Interviewer: The target is a LuxR family transcriptional regulator from Actinomycetes.

Target sequence: MLGQQIVDDPCLTSDEIRLLAQIASGVTADVAARRLELSARTLRRRLRHICDRIGVNTPIEAVVWAARRQLI

Starting binder: SNNLKMTVEIEKEADGYTYTLTITLEDENGKISESTTTVTREPGMSKRDVRDDMYIALFSALVKNGYKVEAWEYLKPPFAEVREFLEEQ

The predicted pose of the binder on its target:
């Protein structure tokens, strides 16, 4: 138990969690980038960084990883 | 196990950089849903970038048909078809 809730994961930032939540909502990468006010290139780079940090190979694996931990 | 099945047909448009995905989802009762979407290969995108955008489009079709994120783990997504298509481009 750290601070507010057991769901706080220092591995991902609030912005990264918000990014994965957009993908989890069923939008395409281009739509997610628009909603987050990011270029598509920046979105892809951030997804890749998330994947590297949690040890998965694809953005959807990252989404499932986060969903299992109730971060999204 | 689960009987949810997803298939994809991919066509490269005449512009040479837009791909149209026709995604078919069939549930265990034989109900068929079809989605059509596009993915664009912009300058500087790798085949991996295009592949990942295509995988996101497949996932989008799953969610838009009312399935929870966790259903992805029981589905047999057509990853090989996407990979083989892109390797031939």
């Amino acid at each position: 138990m750290l601070g507010q809730q057991i769901v706080d994961d220092p591995c991902l930032t609030s912005d990264e969690i918000r990014l994965l939540a957009q993908i989890a909502s069923g939008v395409t990468a281009d739509v997610a980038a628009r909603r987050l006010e990011l270029s598509a290139r920046t979105l892809r780079r951030r997804l890749r960084h998330i994947c590297d940090r949690i040890g998965v190979n694809t953005p959807i694996e990252a989404v499932v990883w986060a969903a299992r931990r109730q971060l999204i | 196990s689960n009987n949810l099945k997803m298939t994809v047909e991919i066509e490269k448009e005449a512009d040479g950089y837009t791909y149209t995905l026709t995604i078919t989802l069939e549930d265990e009762n034989g109900k068929i849903s079809e989605s059509t979407t596009t993915v664009t290969r912009e300058p500087g995108m790798s085949k991996r970038d295009v592949r990942d955008d295509m995988y996101i489009a497949l996932f989008s079709a799953l969610v838009k048909n009312g399935y929870k994120v966790e259903a992805w783990e029981y589905l047999k997504p057509p990853f090989a078809e996407v990979r083989e298509f892109l390797e031939e481009q």

All structures and outcomes here are computed rather than measured, so real binding may differ.

In the first trial, what does M45->E do?

Designer: Computed binding goes down. The binder's loop methionine rests against target R44, and glutamate adds a salt bridge there. But binder E73 loses its hold on target V64 and R68, which may outweigh the gain.

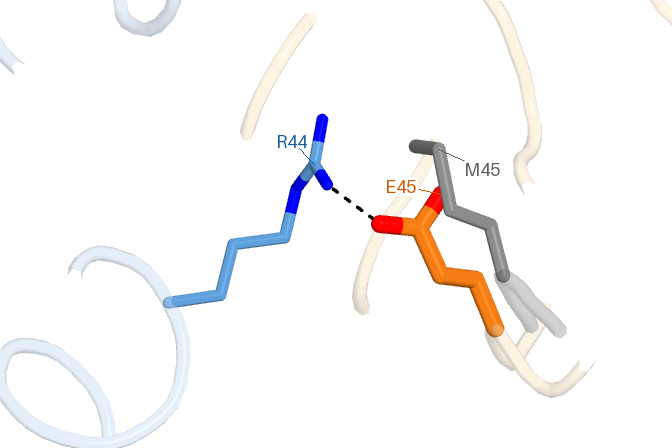
M45->E beside target R44, with the old side chain gray, the new one orange and target residues blue. Throughout, dashed lines are the polar contacts of just the one model drawn; the text counts only contacts that most of the models share.

Interviewer: What about F59->P, in the binder's first helix?

Designer: It is predicted to be harmless, though it isn't kept. Phenylalanine touches target A24 and I60, proline only I60. New contacts nearby, including a salt bridge from binder D52 to target R48, may offset the losses.

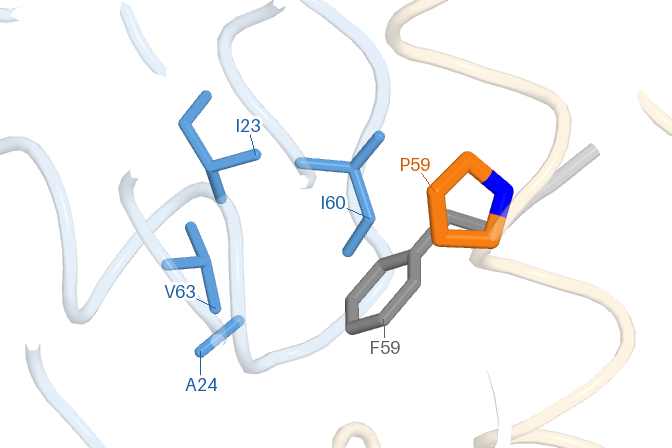
F59->P with target I23, A24, I60 and V63.

Interviewer: And I56->T, V63->T and E70->D together?

Designer: That design is predicted to bind more weakly. Binder I56 sits against target I23, T28 and P59, and binder V63 against target G26, whereas the more polar threonines only graze the surface. Position 70 has no steady partner either way. Lost nonpolar packing is a plausible cause.

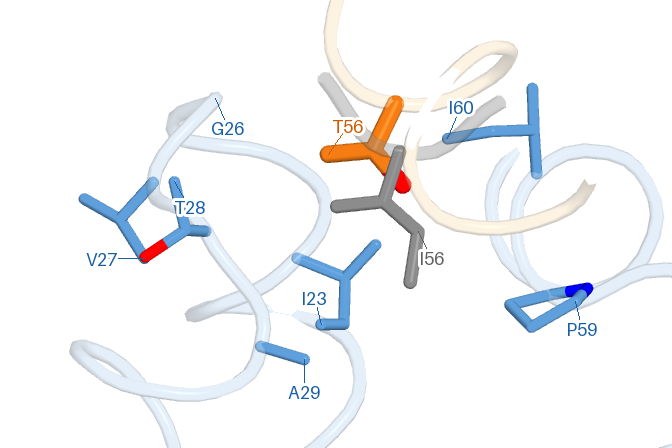
I56->T amid target I23, T28, P59 and their neighbours.

Interviewer: How does S60->A fare?

Designer: It is predicted to be helpful, and becomes the running best. Serine hydrogen-bonds to the backbone of target G26. Alanine gives that up but nestles against both G26 and V27, while binder I56 gains target I60. This spot seems to value a close nonpolar fit over the hydrogen bond.

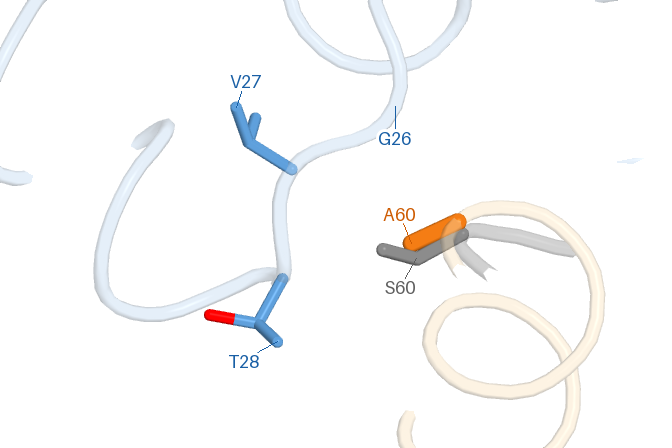
S60->A against target G26, V27 and T28.

Interviewer: Building on that, what of M45->K, D53->N and V69->L?

Designer: Computed binding falls sharply. Lysine trades packing on target R44 for a position near the like-charged R41, and asparagine loses the salt bridge to R44. Leucine shifts from target V64 and A67 to V63. Poorer charge matching may contribute, but no replacement is isolated.

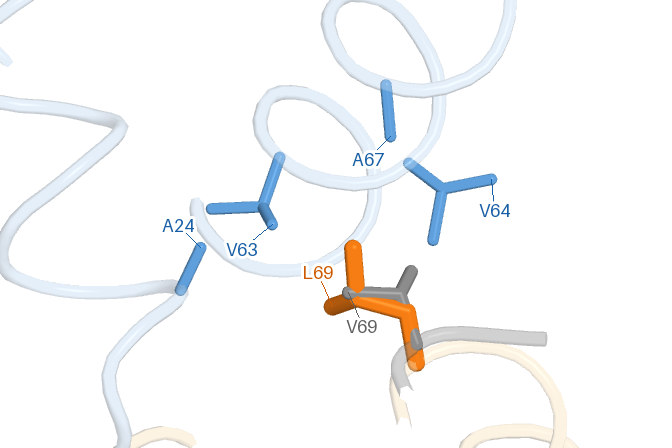
V69->L with target A24, V63, V64 and A67.

Interviewer: What happens with Y55->E?

Designer: The score is about level, so tyrosine stays. Its ring lies against target T58, while glutamate merely brushes T58 and I60. That ring contact appears dispensable here.

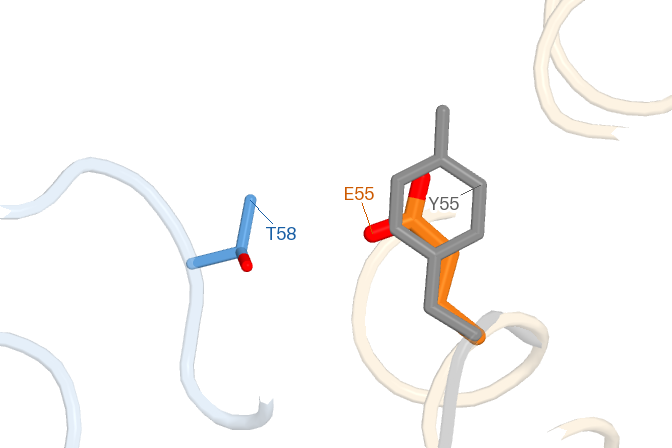
Y55->E next to target T58.

Interviewer: And the combination E42->H, K64->N and V69->P?

Designer: It is expected to be a stronger binder, and is the new running best. In the binder's loop, histidine replaces a like-charge encounter with target D30 by a hydrogen bond and packing. Asparagine hydrogen-bonds to the backbone of target G26, which lysine hardly reaches. Proline, in the second helix, keeps target A67, while binder W72 picks up target V64. Relieving repulsion probably helps, but the credit belongs to the set.

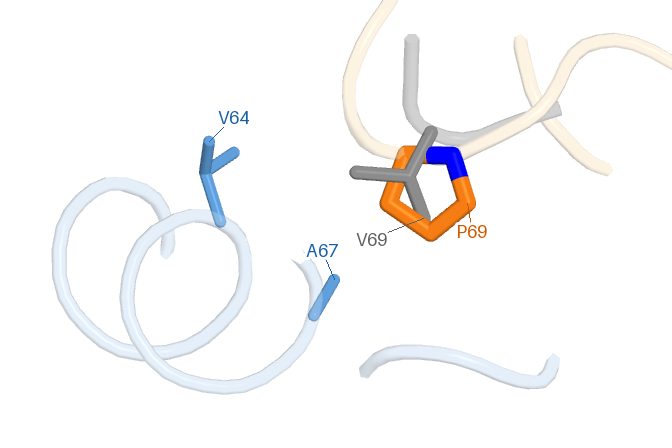
V69->P beside target V64 and A67.

Interviewer: Where do R48->K, N64->I and E73->S lead?

Designer: To a design far inferior by the score. Lysine avoids the original arginine's closeness to target R48 but finds no steady partner. Isoleucine loses the hydrogen bond to target G26. Serine gives up packing on target V64 and reduces the salt bridge with R68 to a hydrogen bond. These losses may add up.

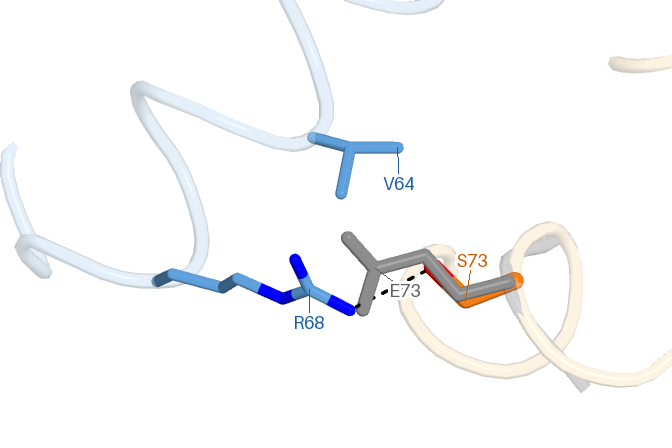
E73->S with target V64 and R68.

Interviewer: What does N64->T do alone?

Designer: Computed binding holds steady, and asparagine is retained. Threonine still sits against target G26 without the hydrogen bond, suggesting that bond isn't essential.

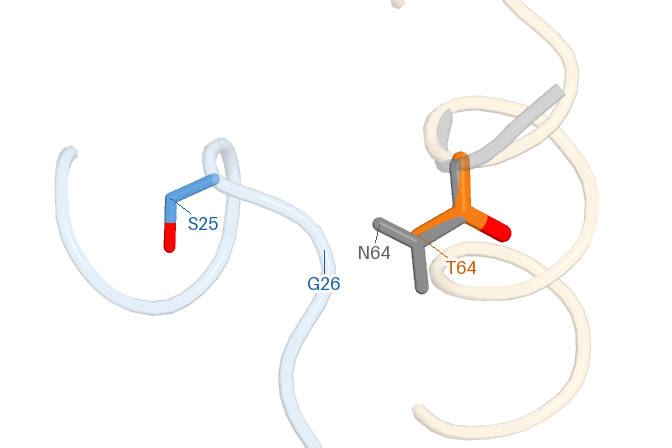
N64->T near target S25 and G26.

Interviewer: How about W72->P?

Designer: It is predicted to be harmful. Tryptophan covers the target's hydrophobic I60 and V64, whereas proline only skims R68. Binder P69 and E73 lose their contacts too. Proline removes a broad nonpolar surface and may also distort the second helix.

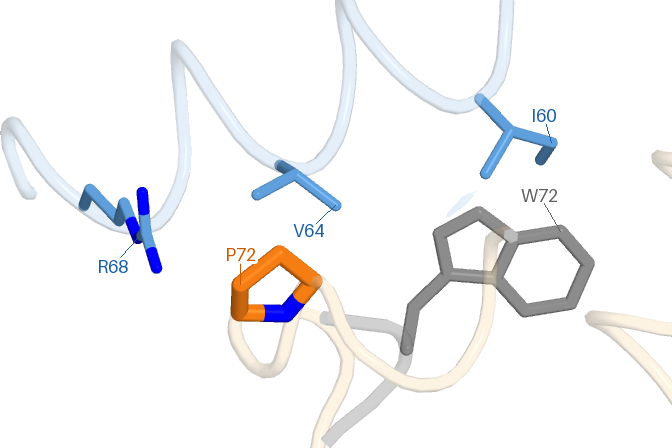
W72->P with target I60, V64 and R68.

Interviewer: And D49->E, D52->R and V63->I?

Designer: The design is expected to be a much weaker binder. The original residues rest on target R44, P59 and G26 respectively, but the variant has no reliable placement, so contacts can't explain the drop. Arginine near the target's own arginines is one suspect.

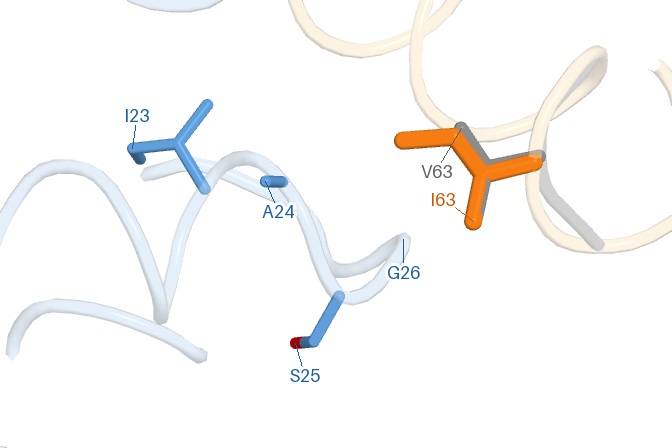
V63->I laid onto the earlier design's pose, with target I23, A24, S25 and G26.

Interviewer: What comes of P43->L, Y55->W and E70->Y?

Designer: Computed binding goes down. Position 43 has no steady contact before or after. Tryptophan loses tyrosine's contact with target T58, and the new tyrosine at 70 only grazes target R68, which glutamate lies against. The larger rings apparently add no useful packing.

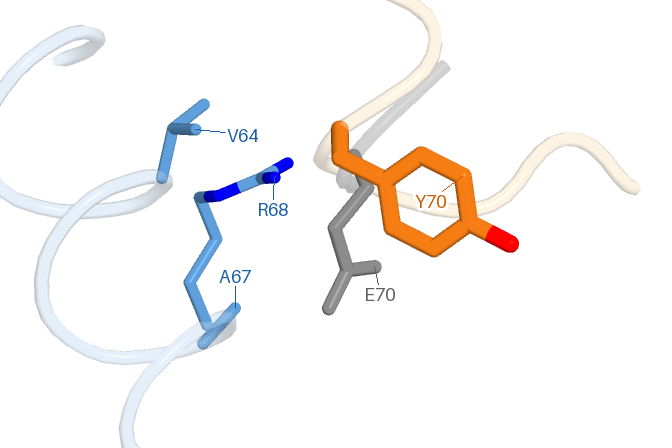
E70->Y near target V64, A67 and R68.

Interviewer: What about T40->H, on a binder strand?

Designer: It is predicted to be neutral and isn't adopted. Both side chains only just reach target D30, so the position seems peripheral.

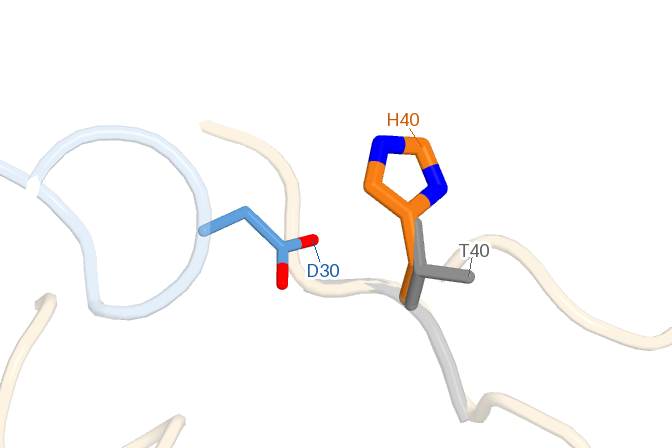
T40->H near target D30.

Interviewer: And D49->N, D52->E and P69->R?

Designer: That variant is predicted to bind more weakly. Asparagine adds a hydrogen bond to target R44, and glutamate keeps the contact with P59. Arginine loses proline's contact with target A67, while binder W72 slips off target I60. A disturbed hydrophobic patch could be responsible, though a negative charge near R44 also disappears.

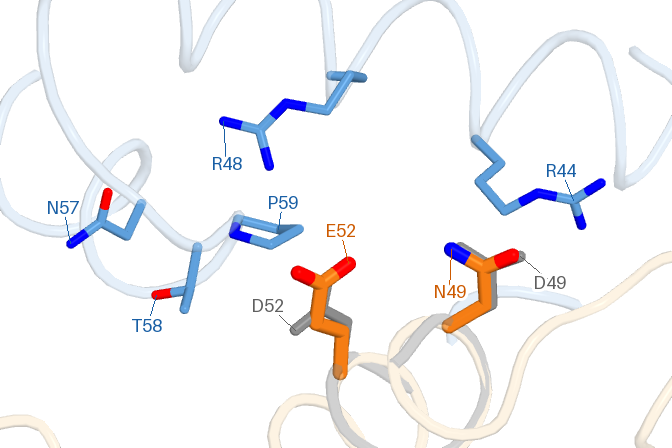
D52->E and D49->N with target R44, R48, N57, T58 and P59.

Interviewer: How does M45->Y compare?

Designer: By the score it is about equal, so methionine remains. Tyrosine preserves the packing on target R44 and adds a hydrogen bond to the backbone of A40, without evident benefit.

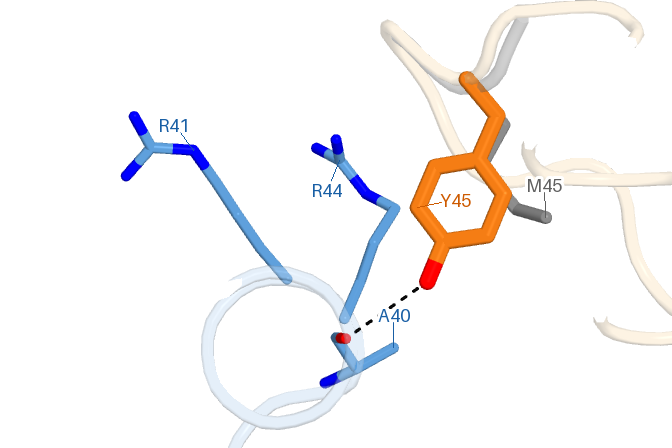
M45->Y with target A40, R41 and R44.

Interviewer: What of F59->L, A60->V and E73->S?

Designer: Together they are predicted to be harmful. Leucine keeps target I60 and V63, exchanging A24 for I23 and P59, and valine keeps G26 and V27. Serine loses the packing on target V64 and the salt bridge to R68. That may be the cost, but E73->S never appears alone.

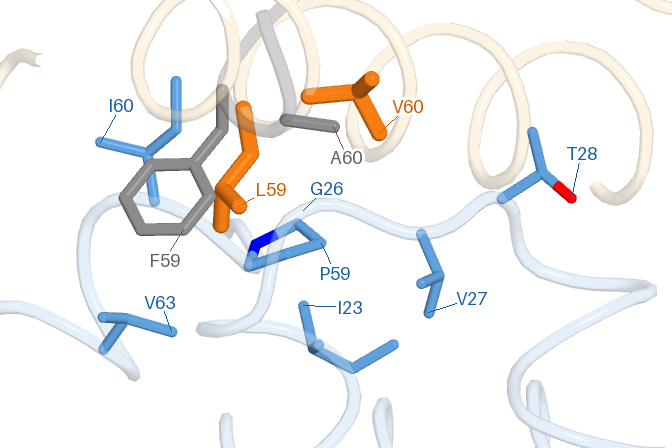
F59->L and A60->V among target I23, G26, V27, I60, V63 and their neighbours.

Interviewer: And Y55->A?

Designer: It is inferior by the score. Alanine loses target T58 and scarcely reaches I60. Glutamate also loses that packing without a penalty, so the contacts don't explain the difference.

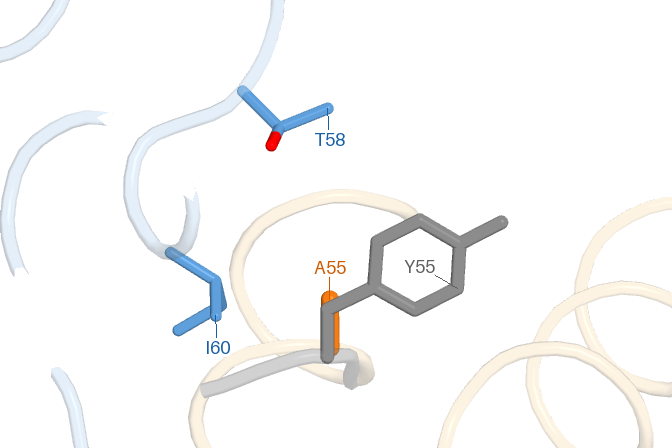
Y55->A with target T58 and I60.

Interviewer: What does F59->K do?

Designer: It is predicted to bind far more weakly, and no dependable pose emerges. Phenylalanine sits among target A24, I60 and V63. Since proline is tolerated in an earlier design, burying a charge probably costs more than losing the ring.

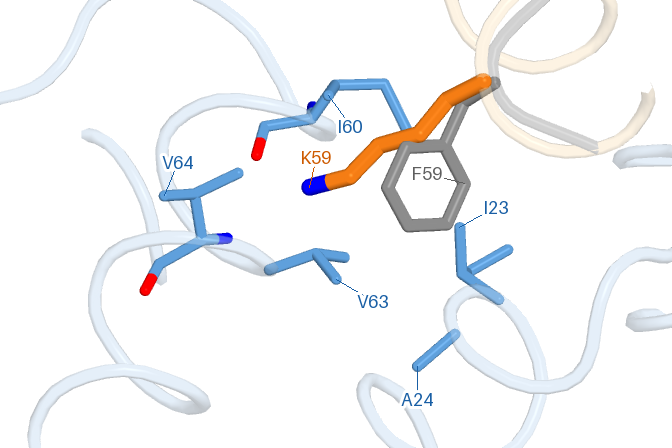
F59->K laid onto the earlier design's pose, with target I23, A24, I60, V63 and V64.

Interviewer: Which design is best overall?

Designer: The one carrying S60->A, E42->H, K64->N and V69->P. It is far superior to the start by the score, with a confidently predicted interface.

Final binder: SNNLKMTVEIEKEADGYTYTLTITLEDENGKISESTTTVTRHPGMSKRDVRDDMYIALFAALVNNGYKPEAWEYLKPPFAEVREFLEEQ

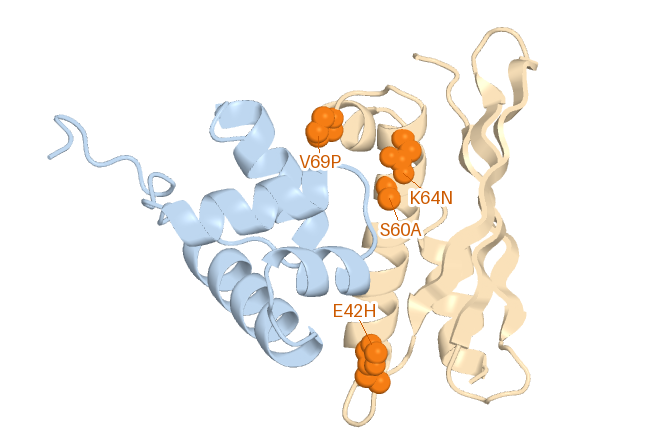
The whole final complex, target pale blue and binder pale orange, with side chains that differ from the start as orange spheres.

Interviewer: So what does this target want from a binder?

Designer: The predictions favor nonpolar side chains at binder 56, 59 and 72, covering the target patch of I23, A24, P59, I60, V63 and V64. They favor alanine over serine at binder 60, against the target's G26 and V27 loop, with valine at 63 and asparagine or threonine at 64 alongside.

Around the edges, the best design has binder H42 at target D30, P69 at target A67, E73 at target R68, and aspartates at 49, 52 and 53 near the target's arginines, though none is tested singly. Methionine or tyrosine suits binder 45, and tyrosine or glutamate suits 55.

The predictions argue against lysine at binder 59, proline at 72, alanine at 55 and glutamate at 45, and less certainly against added positive charge near the target's arginines. An extra hydrogen bond or salt bridge is no guarantee of tighter computed binding.